The target is an enoyl-CoA hydratase from Acidobacteriota, possibly a single domain of the protein: MHGPAVGIGFSYVLASDISVATREATFSQSFVRVGLMPDGGSTYFLPGLVGYARAFELMATGATIKAEEALRLGLVNHVVPREELDPMVDALAARLAAAPQPALARIKAALSRGEQERLAAALDFEAEGQADCFASSDFLEGVTAFMQKRAPVFGKGKG

The starting design is a 64-residue minibinder: MRKLTIEELIEFLKELQEDVKSSSSPTEERYEFLVEDVDGQRYEFVIVKIPGRKFRFVLDVVDN

Folding the sequences together gives this model.
């Protein structure tokens, strides 16, 4: 995973069972800034974590939220200083490894029941809708403006 | 991975947009480009064209 990227790193965090972030972490669904919709399963995961209205606002504005707000919204389970990240993850992993494994497997199965099908449908719908965004003049303007370090002007292509 | 200028990237996107509007691919196709913005920041563009008029798009910052 590279540094800040359009959407994918955010989708990875959303797919995790338990997530720990550093205080410096930021999160955004930035696809809209280049005329695109989210993909990677975000339209499935995000509303499940923060509800429809907040998910729509984050996706529609491309707003960047900081780790503290992500914690308040329920996007991540824990926020810690960078030097505490590895110890926290190690301690959590050790605690889970010592837990009754059959019970953990049943908990995971129960919480994720039907998820594979719902996620696959969401991924398919995202990819189909992305084709429409991709074909639009807004996408070409969005990418051009991004590479030229200027604000995009959407709605010019009438298409 | 191919390195494109901004102009070459835009021309490729225009050609791909016409392909989206006129037909669907029978197989999955993956395109990867390295492109520098006007300030020299490098980005990796990944476009996945999926059968049935479906697409995925990735744009990542790459260390210089």
């Amino acid at each position: 995973m590279h540094g800040p990227a359009v959407g994918i790193g955010f989708s990875y965090v959303l797919a995790s069972d338990i997530s720990v972030a550093t205080r410096e972490a930021t999160f955004s669904q930035s696809f809209v800034r280049v005329g695109l919709m989210p993909d990677g399963g975000s339209t499935y995961f995000l509303p499940g974590l923060v509800g429809y209205a907040r998910a729509f606002e984050l996706m529609a504005t491309g707003a960047t939220i900081k780790a503290e707000e992500a914690l308040r919204l329920g996007l991540v389970n824990h926020v810690v200083p960078r030097e505490e990240l590895d110890p926290m993850v190690d301690a959590l992993a050790a605690r889970l490894a010592a837990a009754p494994q059959p019970a953990l497997a049943r908990i995971k199965a129960a919480l994720s029941r039907g998820e594979q099908e719902r996620l696959a449908a969401a991924l398919d719908f995202e990819a189909e809708g992305q084709a429409d965004c991709f074909a639009s003049s807004d996408f070409l303007e969005g990418v051009t403006a991004f590479m030229q370090k200027r604000a995009p002007v959407f709605g010019k292509g009438k298409g | 991975m191919r390195k494109l200028t901004i102009e070459e990237l835009i021309e490729f996107l225009k050609e791909l947009q016409e392909d989206v509007k006129s037909s669907s691919s029978p197989t999955e196709e993956r395109y990867e480009f390295l492109v520098e913005d006007v300030d020299g920041q490098r980005y990796e563009f990944v476009i996945v064209k999926i059968p049935g008029r479906k697409f995925r798009f990735v744009l990542d910052v790459v260390d210089n």

The site is mostly helical. The target offers a nonpolar surface made of F134, F139, L140, V143, F146 and M147, with acidic D124, E128 and D132 at one end and K149 at the other. The binder meets it with a helix and three strands, and its third strand also reaches the target's loop residues H2, L36 and D39. All structures and effects here are computed, by comparing modelled interfaces, rather than measured. Mutations are always in the binder, and each mutant is compared with the working design, the best one up to that point.

L16M is predicted to be tolerated, ranking about level with the starting design. In the binder's helix, leucine and methionine both rest against the target's F134, so either nonpolar side chain seems adequate. Elsewhere, the binder's D37 loses its packing against the target's K149. The working design keeps L16.

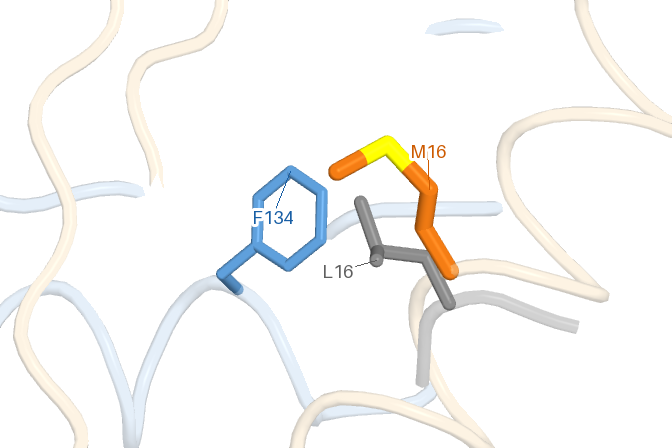
L16M beside the target's F134, with the old side chain gray, the new one orange and target residues blue. Dashes in these pictures mark polar contacts in a single prediction; only those that persist from model to model count as bonds in the text.

L13Q+V35F+E36R+D37S is predicted to bind far worse, and the model cannot place it reliably. The binder's L13 normally lies against the target's F134, F139, L140 and V143, a poor setting for a polar glutamine. On the first strand, serine also removes the charge behind D37's salt bridge to the target's K149. Either could matter, but the four mutations cannot be separated.

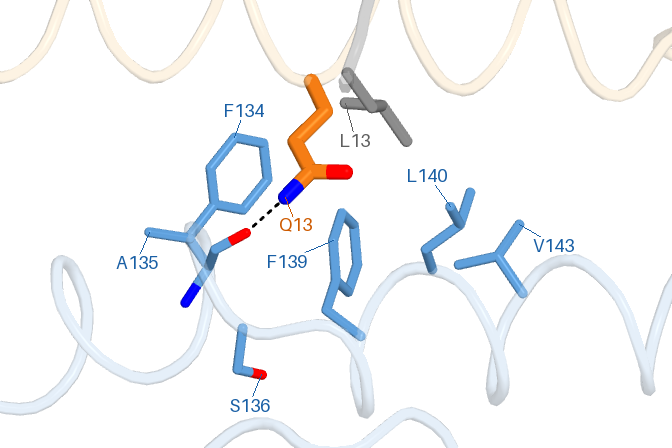
L13Q with the target's F134, F139, L140 and V143.

D37W is predicted to impair binding severely, again leaving no dependable pose. The original aspartate touches the target's M147 and pairs with its K149. Tryptophan is uncharged and much larger, so lost charge pairing, crowding or both may be responsible. D37 stays.

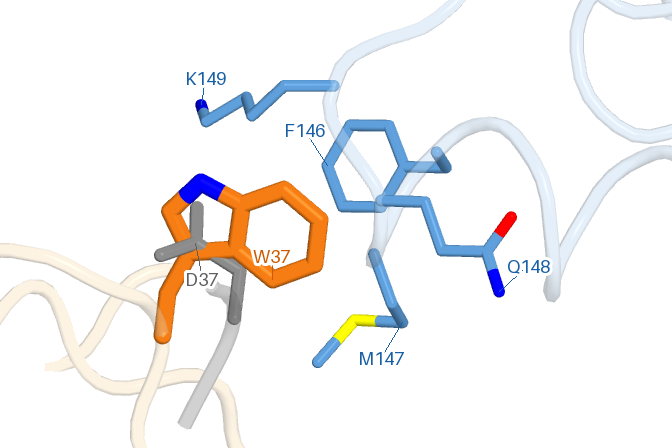
D37W overlaid on the earlier design's pose, near the target's M147 and K149.

F45L ranks about the same as the working design. The phenylalanine, on the second strand, covers the target's V143 and M147, whereas leucine makes no consistent contact. In the binder's helix, L9 now meets the target's M147, which may compensate, although I10 loses the target's L140. The mutation is not kept.

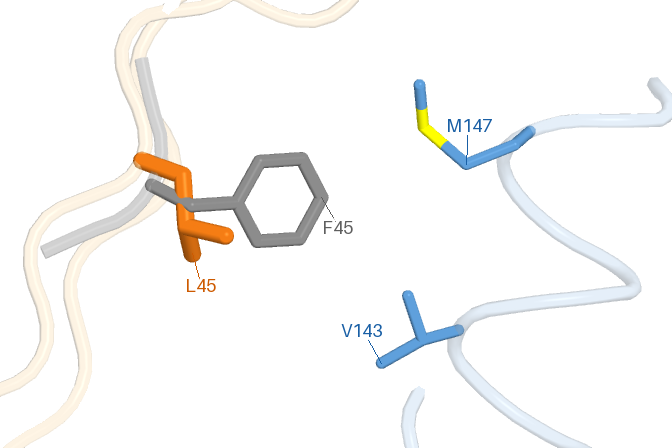
F45L with the target's V143 and M147.

F55M is predicted to improve binding. This third-strand residue keeps its backbone hydrogen bond to the target's A127 and its contacts with A131 and F134, and now reaches Q130 too. The flexible methionine may fit this helical surface better than a rigid ring. The binder's Q17 also gains contact with the target's F134 and L140, while its I10 loses L140 and its Y43 loses a hydrogen bond to K149. M55 enters the working design.

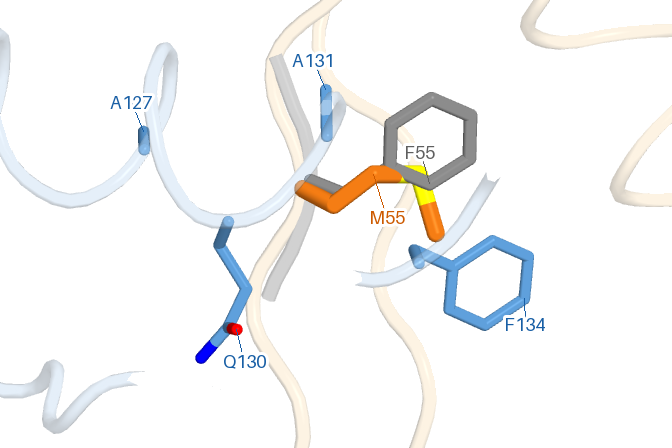
F55M with the target's A127, Q130, A131 and F134.

E36Q is predicted to leave binding essentially unchanged. Glutamate and glutamine both only graze the target's M147, so the charge at this first-strand position appears to matter little. The working design keeps E36.

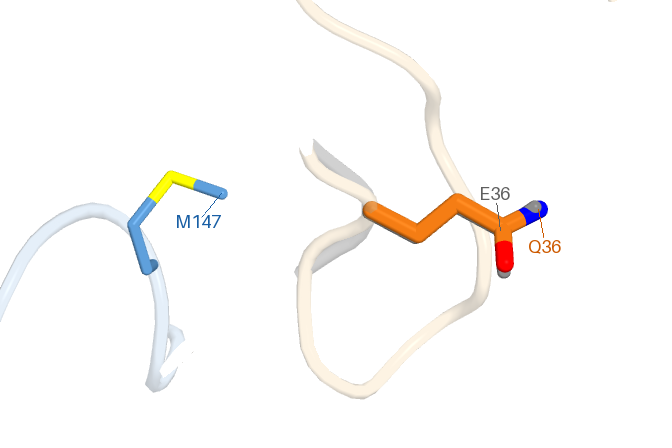
E36Q near the target's M147.

V35A+E36R+D37E+F57L is a much poorer predicted binder, with no trustworthy pose. Alanine shortens a side chain that touches the target's M147, arginine reverses a peripheral charge, and glutamate lengthens the partner of the target's K149. Leucine replaces a ring lying against the target's L36 and F139. Which of these matters most is unresolved.

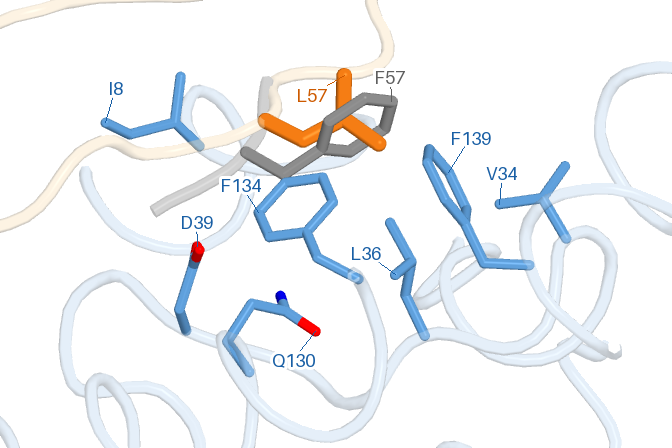
F57L with the target's L36, D39, F134 and F139.

L9I+Q17R+I47Y+M55K ranks far lower and cannot be positioned with confidence. The binder's Q17 hydrogen-bonds to the backbone of the target's F134 and S136, an arrangement the longer arginine may not reproduce. Tyrosine adds bulk, and lysine adds charge, at positions that also touch the target's F134. That neighborhood is a plausible source of the loss, though no single mutation can be blamed.

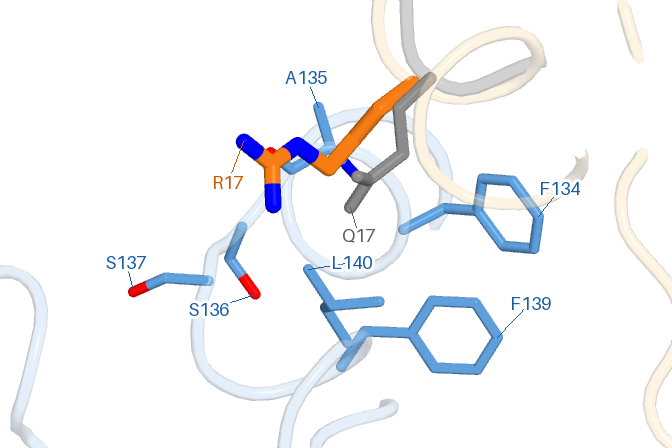
Q17R with the target's F134, A135, S136 and L140.

I47T is predicted to be highly damaging. Isoleucine, on the second strand, sits against the target's F134, which the smaller, more polar threonine hardly reaches. The binder's L13 and Q17 also lose their packing against that ring, and its F45 loses the target's V143. The spread of these losses suggests that I47 supports a whole nonpolar cluster, and it is retained.

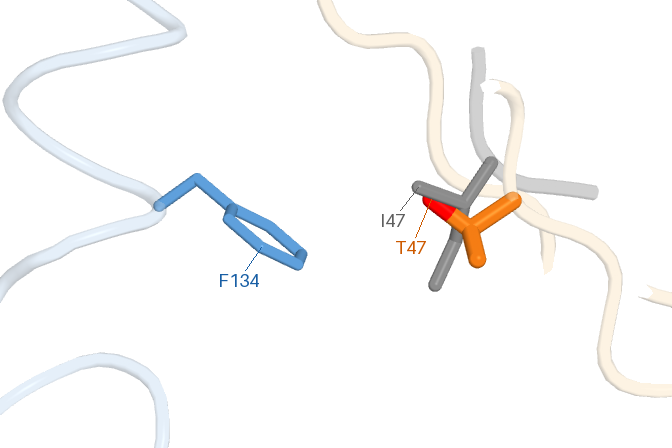
I47T beside the target's F134.

I10E+Q17F+R53N+K54I is predicted to bind much worse, and its placement is uncertain. Phenylalanine cannot make the side-chain hydrogen bonds of the binder's Q17, and isoleucine cannot replace the salt bridge from its K54 to the target's D124. Glutamate also puts a charge where I10 touches the target's T144. These changes may add up, but their shares are unknown.

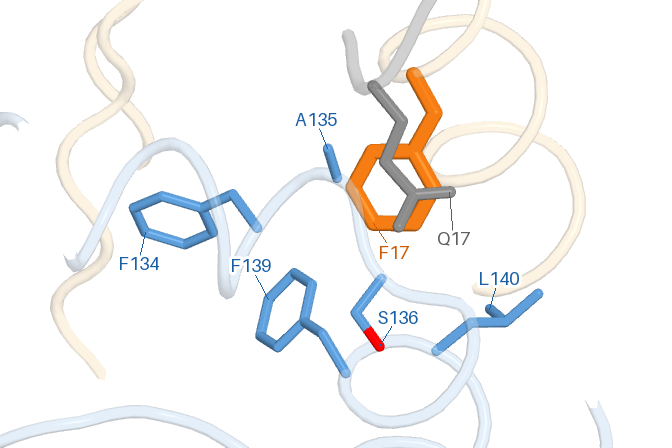
Q17F with the target's F134, A135, S136 and L140.

S22T+V38E+F57V+L59I is a better predicted binder. The binder's V57 still touches the target's L36 and hydrogen-bonds through its backbone to the target's D39, but trades F139 for F134. The binder's E38 preserves the backbone hydrogen bond to the target's M147 and the contact with Q148, while losing K149. I59 gives up the target's F146 and only brushes H2, position 22 stays clear of the target, and the binder's Q17 loses the target's L140.

Valine and isoleucine generally favor strands, so they may steady the binder's third strand. The contacts alone do not explain the gain, however, and no mutation is isolated. All four join the working design.

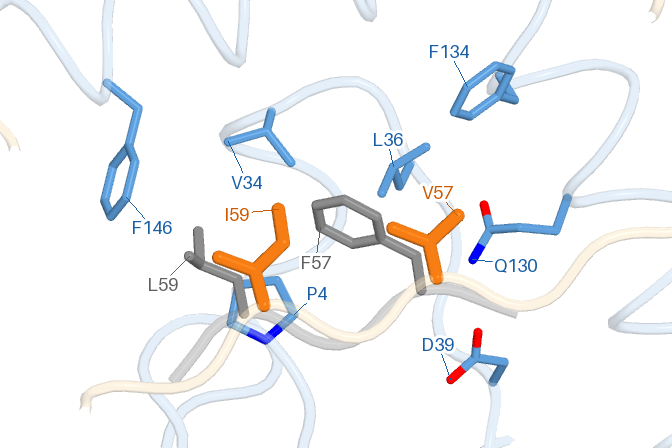
F57V+L59I with the target's L36, D39, F134 and F146.

E36Q+D37E+E38T+K54Y is predicted to impair binding greatly and yields no reliable pose. E36Q was tolerated alone, which casts suspicion on the others. Glutamate may misalign the salt bridge to the target's K149, threonine could alter the loop that bonds to its M147, and tyrosine removes the charge facing its D124.

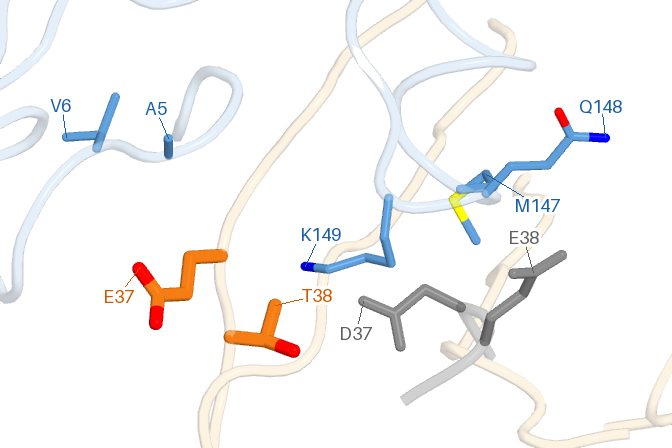
D37E+E38T overlaid on the earlier design's pose, near the target's M147, Q148 and K149.

E44L ranks much lower. Neither side chain at this second-strand position contacts the target consistently, so the effect appears indirect. The binder's E38 loses its backbone hydrogen bond to the target's M147 and its contact with Q148, and the binder's D37 also leaves M147. A new contact between the binder's I10 and the target's V143 does not make up for this. The contacts do not reveal why the loop disengages, and E44 stays.

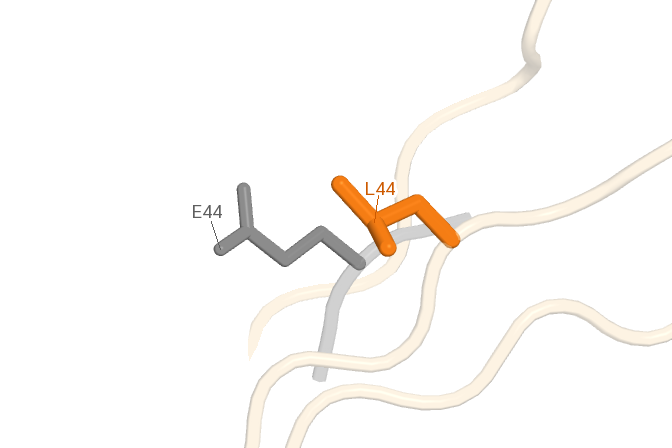
E44L, with no target residue close enough to be drawn.

K14F+V20P+E38D+I47V is a far poorer predicted binder, for which the model finds no convincing placement. Proline tends to disrupt a helix, and here it replaces a residue touching the target's F134, while valine trims I47 beside the same ring. The other mutations alter residues facing the target's L140 and Q148. The proline is a reasonable suspect, but it is not tested alone.

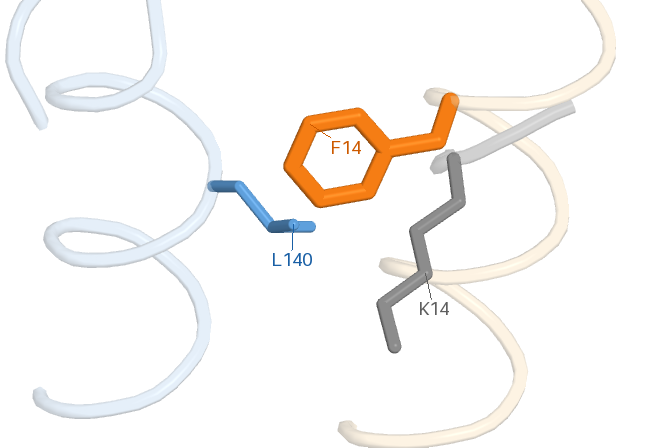
K14F overlaid on the earlier design's pose, beside the target's L140.

I10T+V35I+D39Q+M55I is predicted to be strongly damaging. Some contacts grow: the binder's I35 adds the target's V143 and F146, and its I55 keeps the earlier contacts and adds Q130. The binder's T10 shifts from the target's T144 to L140. However, the binder's Q39 no longer meets the target's K149, its L13 leaves F134, and its D37 and E38 lose their packing and backbone bond, respectively, to M147. The extra packing seems not to offset these losses.

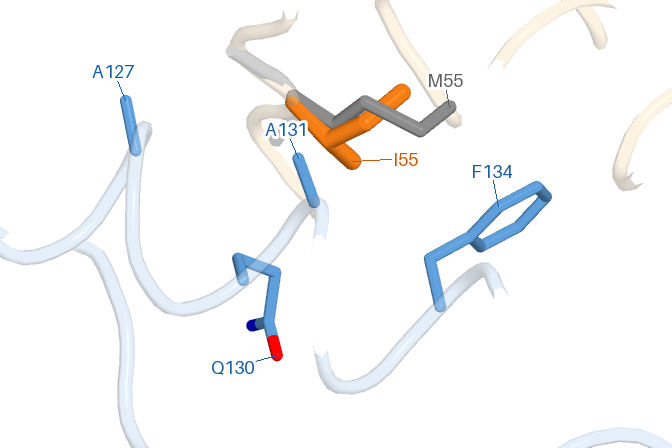
M55I with the target's A127, Q130, A131 and F134.

E36V+K54Y+V57L+D60N is predicted to bind far worse. The binder's Y54 exchanges the salt bridge to the target's D124 for a hydrogen bond to E128, and its N60 loses the target's H2. The third strand's backbone hydrogen bonds to the target's A127 and D39 disappear, and the binder's L13, I47 and L57 all lose the target's F134. New contacts with the target's F139, L140 and F146 do not compensate. The strand may have shifted, though the responsible mutation is unknown.

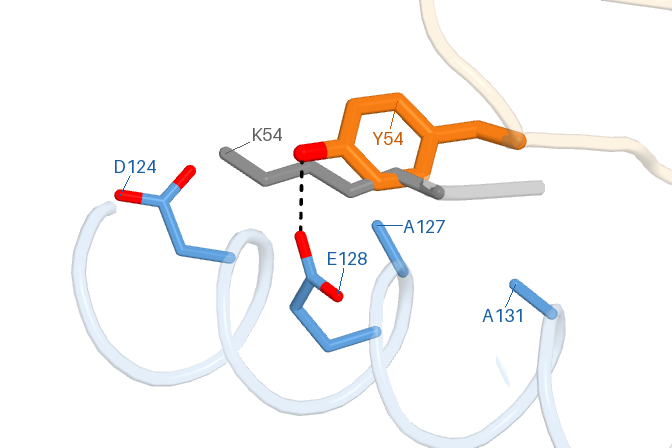
K54Y with the target's D124, A127, E128 and A131.

The best design overall carries S22T+V38E+F55M+F57V+L59I. It is predicted to bind better than the starting design, and its interface is modelled with confidence: MRKLTIEELIEFLKELQEDVKTSSSPTEERYEFLVEDEDGQRYEFVIVKIPGRKMRVVIDVVDN

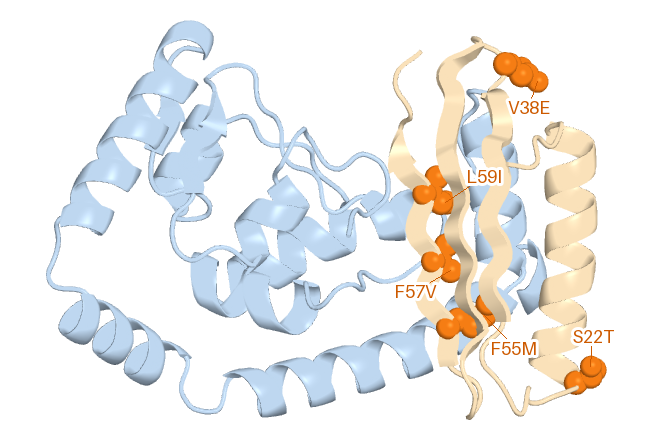
The final complex, with the target pale blue, the binder pale orange and the side chains that differ from the start as orange spheres.

The predictions favor a binder that surrounds the target's F134 with nonpolar side chains, here L13, L16, V20, I47, M55 and V57. Isoleucine is strongly preferred to threonine at 47, and methionine to phenylalanine at 55, while 16 accepts leucine or methionine. The binder's I6, V35, Y43 and F45 cover the target's M147, although leucine is tolerated at 45.

Around this core, the favored designs keep backbone hydrogen bonds from binder positions 38, 55 and 57 to the target's M147, A127 and D39, respectively. They retain a short acidic side chain at 37 for the target's K149. They also keep glutamine at 17 for the backbone of the target's F134 and S136, and basic residues at 53 and 54 for its D132 and D124, though these binder positions were changed only in combinations.

The predictions argue against smaller, polar side chains beside the target's F134, a bulky uncharged residue at binder position 37, and extra packing gained at the expense of backbone bonds. As E44L shows, even a residue away from the target can be costly to change.